The binder covers a mostly helical surface on the FAD assembly factor SdhE, where methionine, threonine and alanine side chains lie among more polar and charged neighbors.

Target sequence: MTDTQLTDPHRKQLLYRAMHRGFKEADIVIGRFAKQNLATMTDAQVREFEGLLDVPDQDLYAWIIGRVPVPANFEGEVMTMLQAFPVADSIAAESQS

Starting binder sequence: MTEAQEKRTYRQMILTGRKLIRLIKEGASKSQIRMWYKTFKNFGPPFPDAPIMREVEKELNNQ

Here is the predicted structure of the unmutated complex.
Amino acid sequence: MTDTQLTDPHRKQLLYRAMHRGFKEADIVIGRFAKQNLATMTDAQVREFEGLLDVPDQDLYAWIIGRVPVPANFEGEVMTMLQAFPVADSIAAESQS
Amino acid sequence: MTEAQEKRTYRQMILTGRKLIRLIKEGASKSQIRMWYKTFKNFGPPFPDAPIMREVEKELNNQ
Repeated sequence: MTDTQLTDPHRKQLLYRAMHRGFKEADIVIGRFAKQNLATMTDAQVREFEGLLDVPDQDLYAWIIGRVPVPANFEGEVMTMLQAFPVADSIAAESQS
Repeated sequence: MTEAQEKRTYRQMILTGRKLIRLIKEGASKSQIRMWYKTFKNFGPPFPDAPIMREVEKELNNQ
């Protein structure tokens, strides 16, 4: 069970950004990750996540699925959690309509 | 899964398991422990017998 209730305006804005990136596979994965995790992140984790949202979606997605090594300056706790997030299951669930 | 992907996943499971154990011992918030347990568990399915799984369970049971 996920806690999806966000009360912080900044985290609400980040959720919106994560869901509206314009690259379908990344939008699904990053948006679902944000829905499940933003409410429980520390402020440092939120800052890391915000920085990752500035990365072009093709680059970020390639890092998440392990196709390209993560650059050292983007390594971090949120990046690790994204790499653990169930990418294939998330994409498959969205395409079942 | 390729051999390279398996090695990366194993390494990530070990590192996240150690992180999780440290957070439990430090008395981190329940929500942070839950987030890291979920992360750890998602790296684990290829390695059900890895010793780190038992170490994590031991620390969770000490709460």

This surface joins two stretches of the target, one around N37, T40 and M41 and the other from E77 to A84. The 63-residue minibinder lays its second helix across both, while its first helix adds polar contacts. All structures and binding outcomes here come from a predictive model, not from measurement. Each step is compared with the reference, the best design so far, which is initially the starting binder.

## Step 1: M35I

Q: Binder M35, in the second helix, rests against target N37, T40, M41 and M81. What does M35I do?

A: It is predicted to weaken binding and is not kept. The variant cannot be placed reliably on the target. Isoleucine branches near the backbone and may lack methionine's flexible reach.

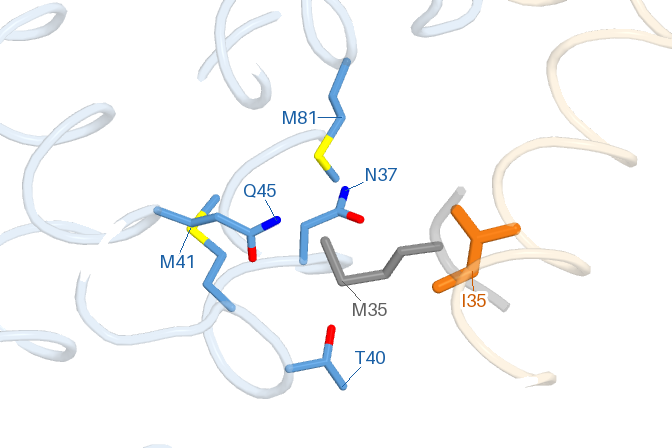
M35I near target N37, T40, M41 and M81, with the old side chain gray, the new one orange and target residues blue. Here and below, any dashes link polar atoms that lie close in one sampled model; only those that persist from model to model count as bonds in the text.

## Step 2: Q32S

Q: Binder Q32, in the second helix, hydrogen-bonds to target Q45 and the T40 backbone, and touches T42. How does Q32S fare?

A: It comes out behind in the prediction, with no dependable bound structure. Serine is probably too short to span both hydrogen-bond partners.

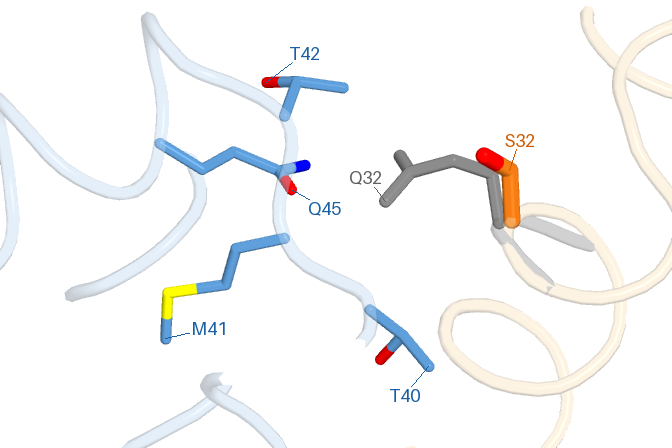
Q32S, overlaid on the reference pose, near target T40, T42 and Q45.

## Step 3: F43Y

Q: Binder F43, late in the second helix, lies against target T80, Q83 and A84. What follows from F43Y?

A: The change is computed to be unfavorable, and the binder's placement becomes uncertain. The added hydroxyl may crowd the site or lack a partner.

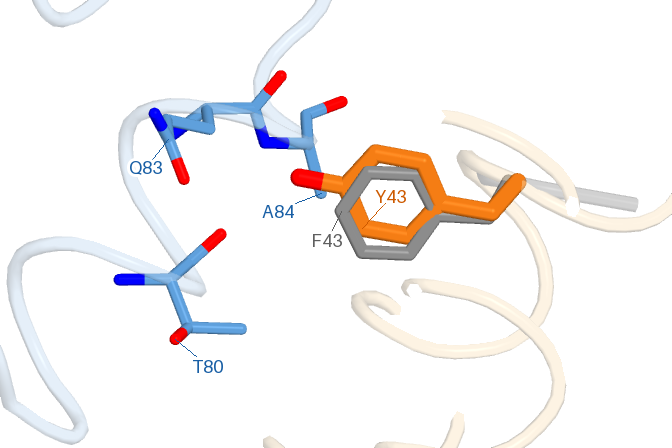
F43Y, overlaid on the reference pose, near target T80, Q83 and A84.

## Step 4: W36M and N42H

Q: In the binder's second helix, W36 covers target E77 and M81, while N42 touches target A84 and hydrogen-bonds to its backbone. What do W36M and N42H do together?

A: They are predicted to destabilize the complex, leaving no clear docking arrangement. Lost aromatic packing or a disturbed hydrogen bond could be responsible, but the effects cannot be separated.

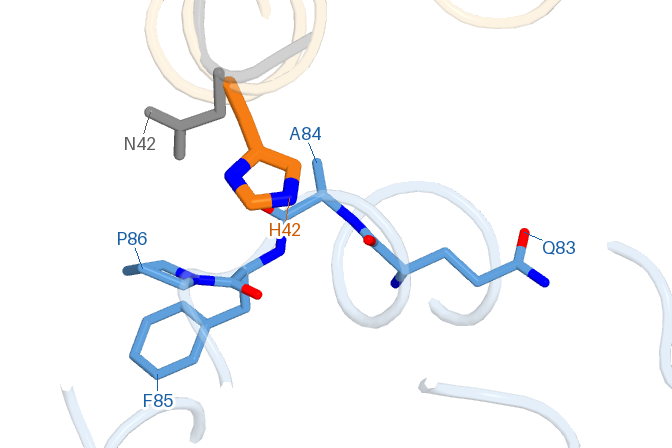
N42H, overlaid on the reference pose, near target Q83, A84, F85 and P86.

## Step 5: N42F and F43Y

Q: Binder N42 and F43 both meet target A84. How does N42F combined with F43Y compare?

A: This is a poorer predicted binder, with an unsettled position. F43Y is already unfavorable alone, so the cost of N42F is unclear, although a phenyl ring cannot make asparagine's hydrogen bond.

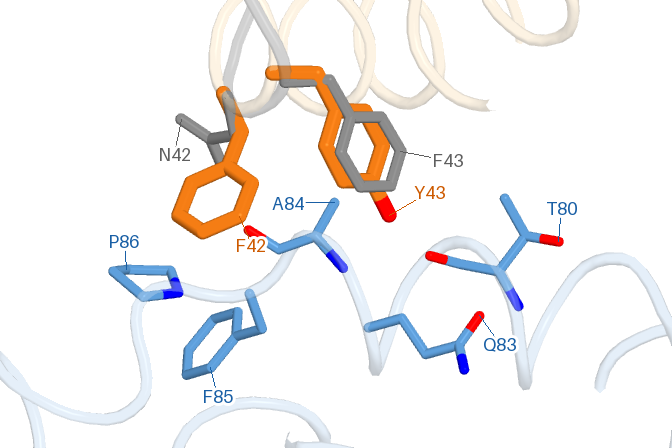
N42F and F43Y, overlaid on the reference pose, near target T80, Q83, A84 and P86.

## Step 6: N42D

Q: Binder N42 bonds to the backbone of target A84. What happens with the similarly shaped aspartate, N42D?

A: Binding is predicted to weaken, and no trustworthy complex emerges. Aspartate lacks the amide's hydrogen-bond donor, which the target backbone may need here.

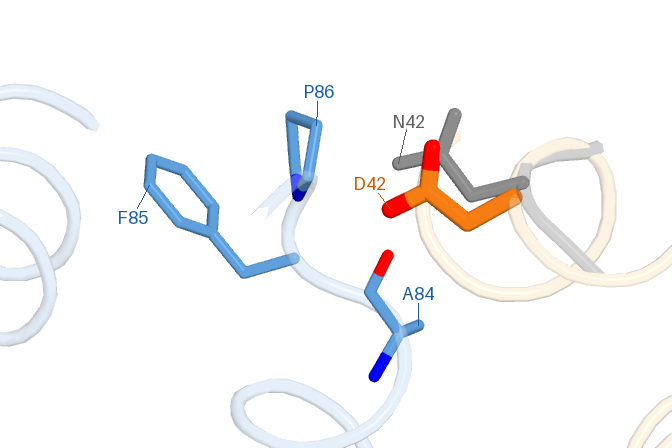
N42D, overlaid on the reference pose, near target A84, F85 and P86.

## Step 7: K38R

Q: Binder K38, in the second helix, only grazes target Q36. What does K38R do?

A: It is predicted to stabilize the complex and joins the reference. R38 settles against target Q36 and hydrogen-bonds to N37. The charge is unchanged, so the gain probably comes from arginine's longer reach and broad hydrogen-bonding tip.

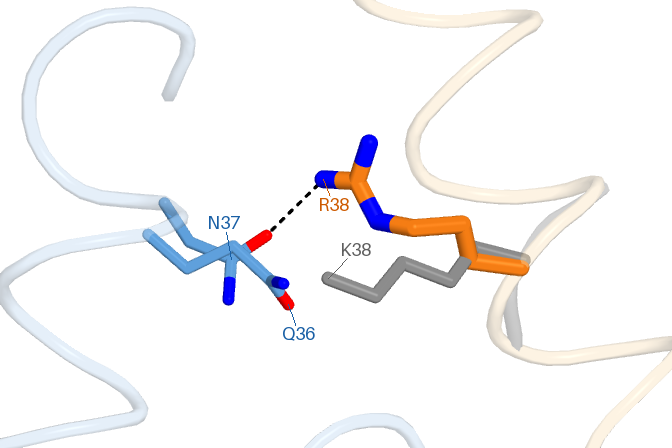
K38R beside target Q36 and N37.

## Step 8: T39F

Q: Binder T39, in the second helix, sits against target M81 and A84. How does T39F fare?

A: It comes out far behind in the prediction, without a reliable placement. A phenyl ring is probably too bulky where the helices approach closely.

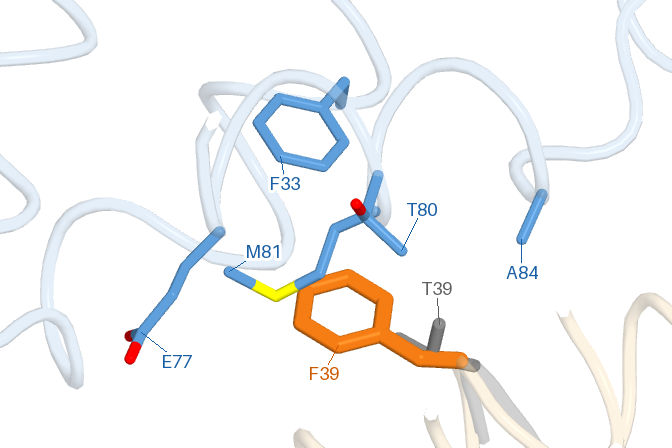
T39F, overlaid on the reference pose, near target F33, T80, M81 and A84.

## Step 9: M35V

Q: In this reference, binder M35 contacts target N37, T40 and M81. What is the effect of M35V?

A: It is computed to be strongly unfavorable, and the bound arrangement is uncertain. Short, branched valine probably leaves much of methionine's space empty.

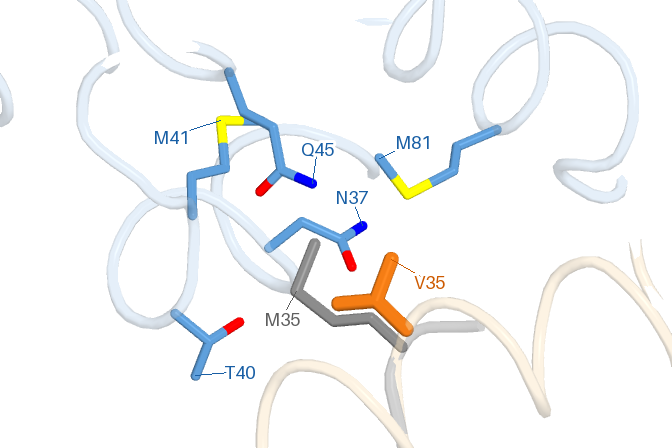
M35V, overlaid on the reference pose, near target N37, T40, M41 and M81.

## Step 10: F43V

Q: Binder F43 spreads over target T80, Q83 and A84. What does F43V do?

A: It gives a poorer predicted binder that cannot be positioned with confidence. Valine is nonpolar too, but likely too small to cover this patch.

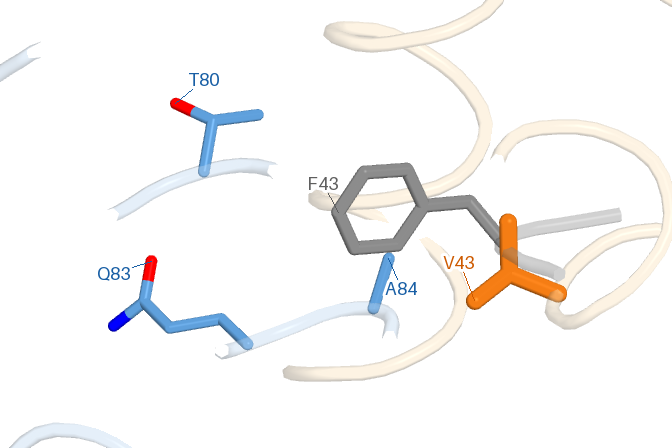
F43V beside target T80, Q83 and A84.

## Step 11: F43W

Q: What if binder F43 stays aromatic over target T80, Q83 and A84, through F43W?

A: The change is predicted to weaken binding greatly, with no well-defined complex. The double ring may be too large, suggesting that fit matters more than aromatic character alone.

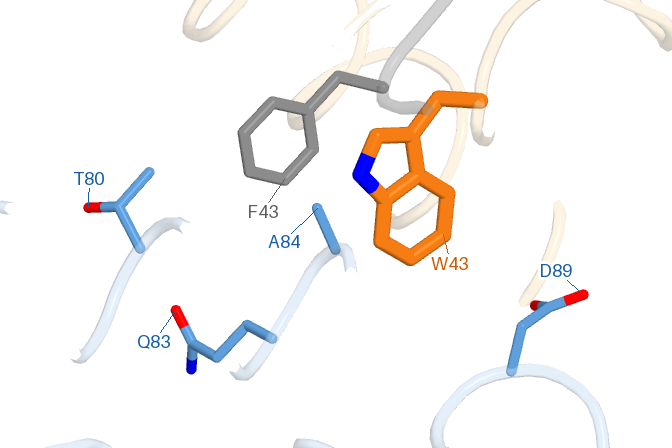
F43W beside target T80, Q83, A84 and D89.

## Step 12: R8H and S31D

Q: Binder R8, in the first helix, brushes target G66, and binder S31, in the second, leans on target T40. How do R8H and S31D fare together?

A: The pair comes out ahead in the prediction, and both changes enter the reference. H8 hydrogen-bonds to target Q83, while D31 keeps the contact with T40. The new bond may help, as may aspartate near the start of a helix, but neither change is tested alone.

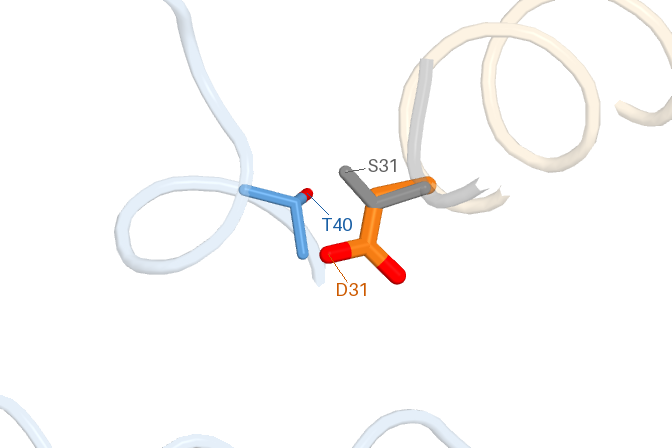
S31D beside target T40.

## Step 13: P45K

Q: Binder P45, at the end of the second helix, has no consistent contact with the target. What does P45K do?

A: It is predicted to strengthen binding and is carried forward. K45 makes only glancing contact with target D89, too little to explain the gain. Charge attraction or a less constrained backbone may contribute.

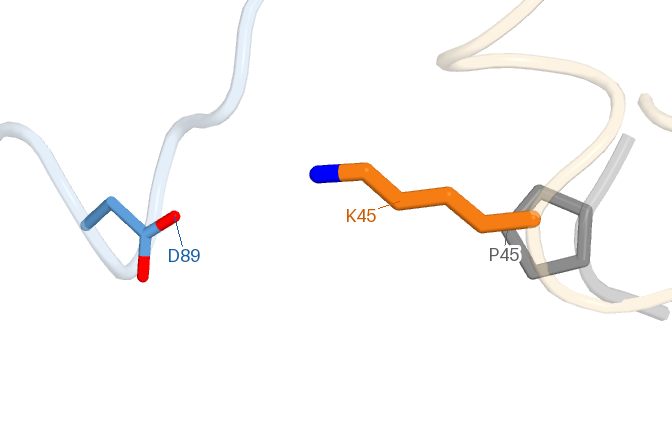
P45K beside target D89.

## Step 14: F43L and G44V

Q: Binder F43 touches target T80, Q83 and A84, while its neighbor G44 has no regular target partner. What follows from F43L with G44V?

A: The pair is predicted to destabilize the complex severely. L43 reaches only target A84, V44 gains no lasting contact, and binder T39 loses its contact with A84. Reduced packing is a likely cause, though valine could also distort the helix end.

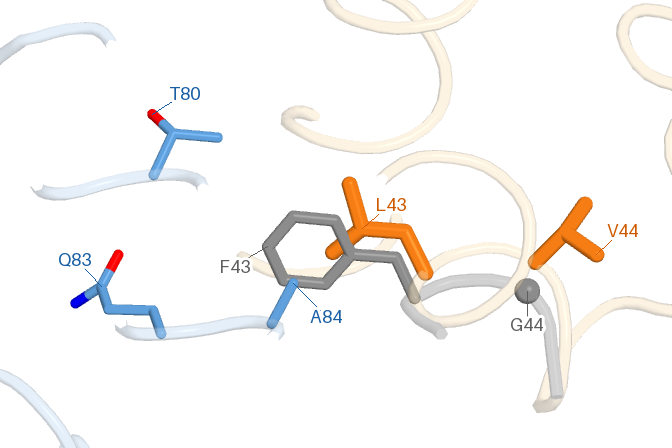
F43L and G44V with target T80, Q83 and A84.

## Step 15: D31H and M35Q

Q: Binder D31 meets target T40, and binder M35 meets target N37, T40, M41 and M81. What do D31H and M35Q do?

A: They make a much poorer predicted binder, whose placement is unresolved. A polar amide may suit the target methionines badly, but the histidine could share the blame.

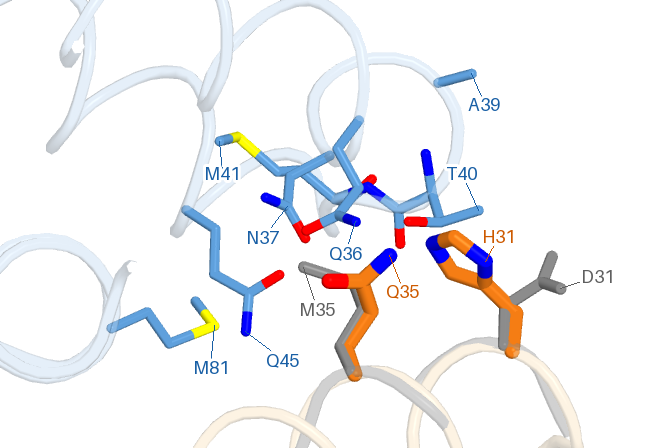
D31H and M35Q, overlaid on the reference pose, near target N37, T40, M41 and M81.

## Step 16: M35L

Q: Binder M35 nestles among target N37, T40, M41 and M81. How does the similarly sized leucine, M35L, compare?

A: It is computed to be unfavorable. L35 retains target N37, T40 and M81 but misses M41, which suggests that reach matters as well as nonpolar volume.

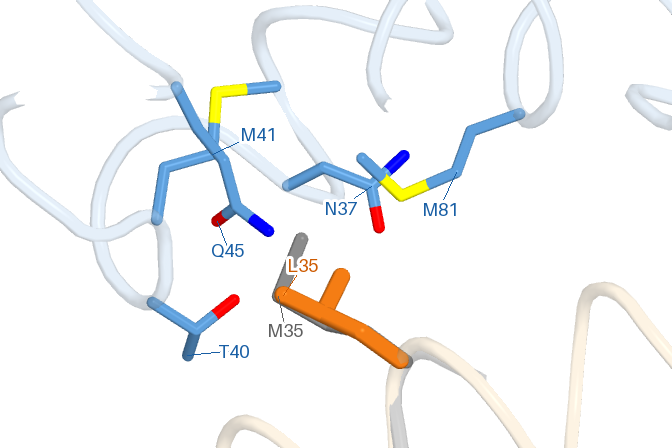
M35L beside target N37, T40, M41 and M81.

## Step 17: Q32K and F43I

Q: Binder Q32 bonds to target Q45 and the T40 backbone, and binder F43 covers target T80, Q83 and A84. What happens with Q32K and F43I?

A: The variant falls far behind in the prediction and has no convincing bound position. Lysine cannot both donate and accept hydrogen bonds as the amide does, and isoleucine lacks a flat ring. Either loss could matter.

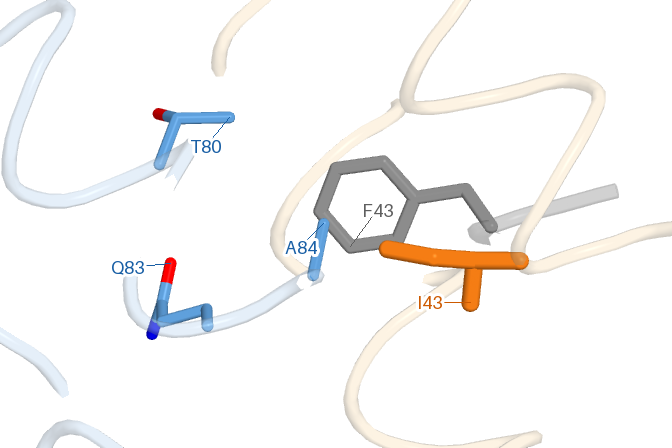
F43I beside target T80, Q83 and A84.

## Step 18: Q12K and M35I

Q: Binder Q12, in the first helix, lightly touches target T80, and binder M35 contacts target N37, T40, M41 and M81. How do Q12K and M35I fare?

A: Together they are predicted to weaken binding sharply. K12 skims target T80 and Q83, I35 keeps only target N37 and M81, and binder H8 loses its bond to Q83. Lost packing fits the earlier M35I result, and lysine may also disturb H8.

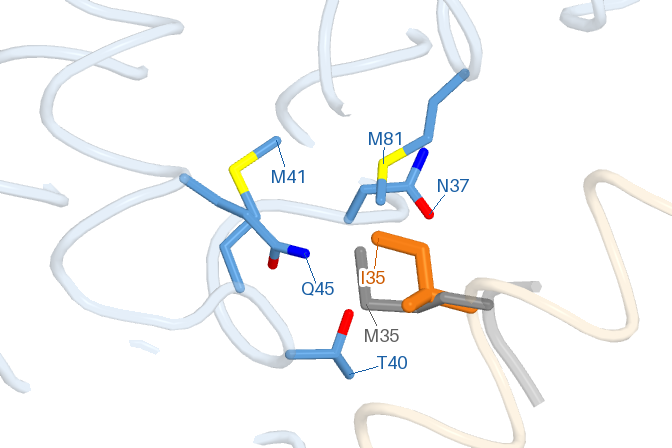
M35I beside target N37, T40, M41 and M81.

## What the predictions favor

The best design carries R8H, S31D, K38R and P45K. It is a far better predicted binder than the start, with a confidently modelled interface.

Final binder sequence: MTEAQEKHTYRQMILTGRKLIRLIKEGASKDQIRMWYRTFKNFGKPFPDAPIMREVEKELNNQ

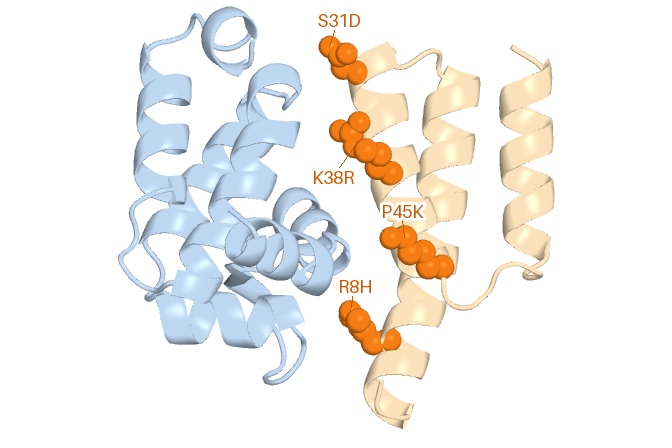
The final complex, with the target pale blue, the binder pale orange and side chains that differ from the start as orange spheres.

The predictions favor a closely fitted second helix on the binder: long, unbranched M35 reaching target M41 and M81, compact T39 against target M81 and A84, and the plain ring of F43 over target T80, Q83 and A84. Binder W36 adds packing and binder K19 forms a salt bridge with target E77, though neither role is tested in isolation.

Around this core, the favored side chains make hydrogen bonds: binder Q32 to target T40 and Q45, binder R38 to target N37, and binder N42 to the backbone of target A84. Binder H8 and D31 are favored as a pair, and lysine is preferred to proline at binder position 45.

On the binder, the predictions argue against branched side chains at 35, a bulky ring at 39, smaller or larger substitutes for phenylalanine at 43, a short side chain at 32 and an acid at 42.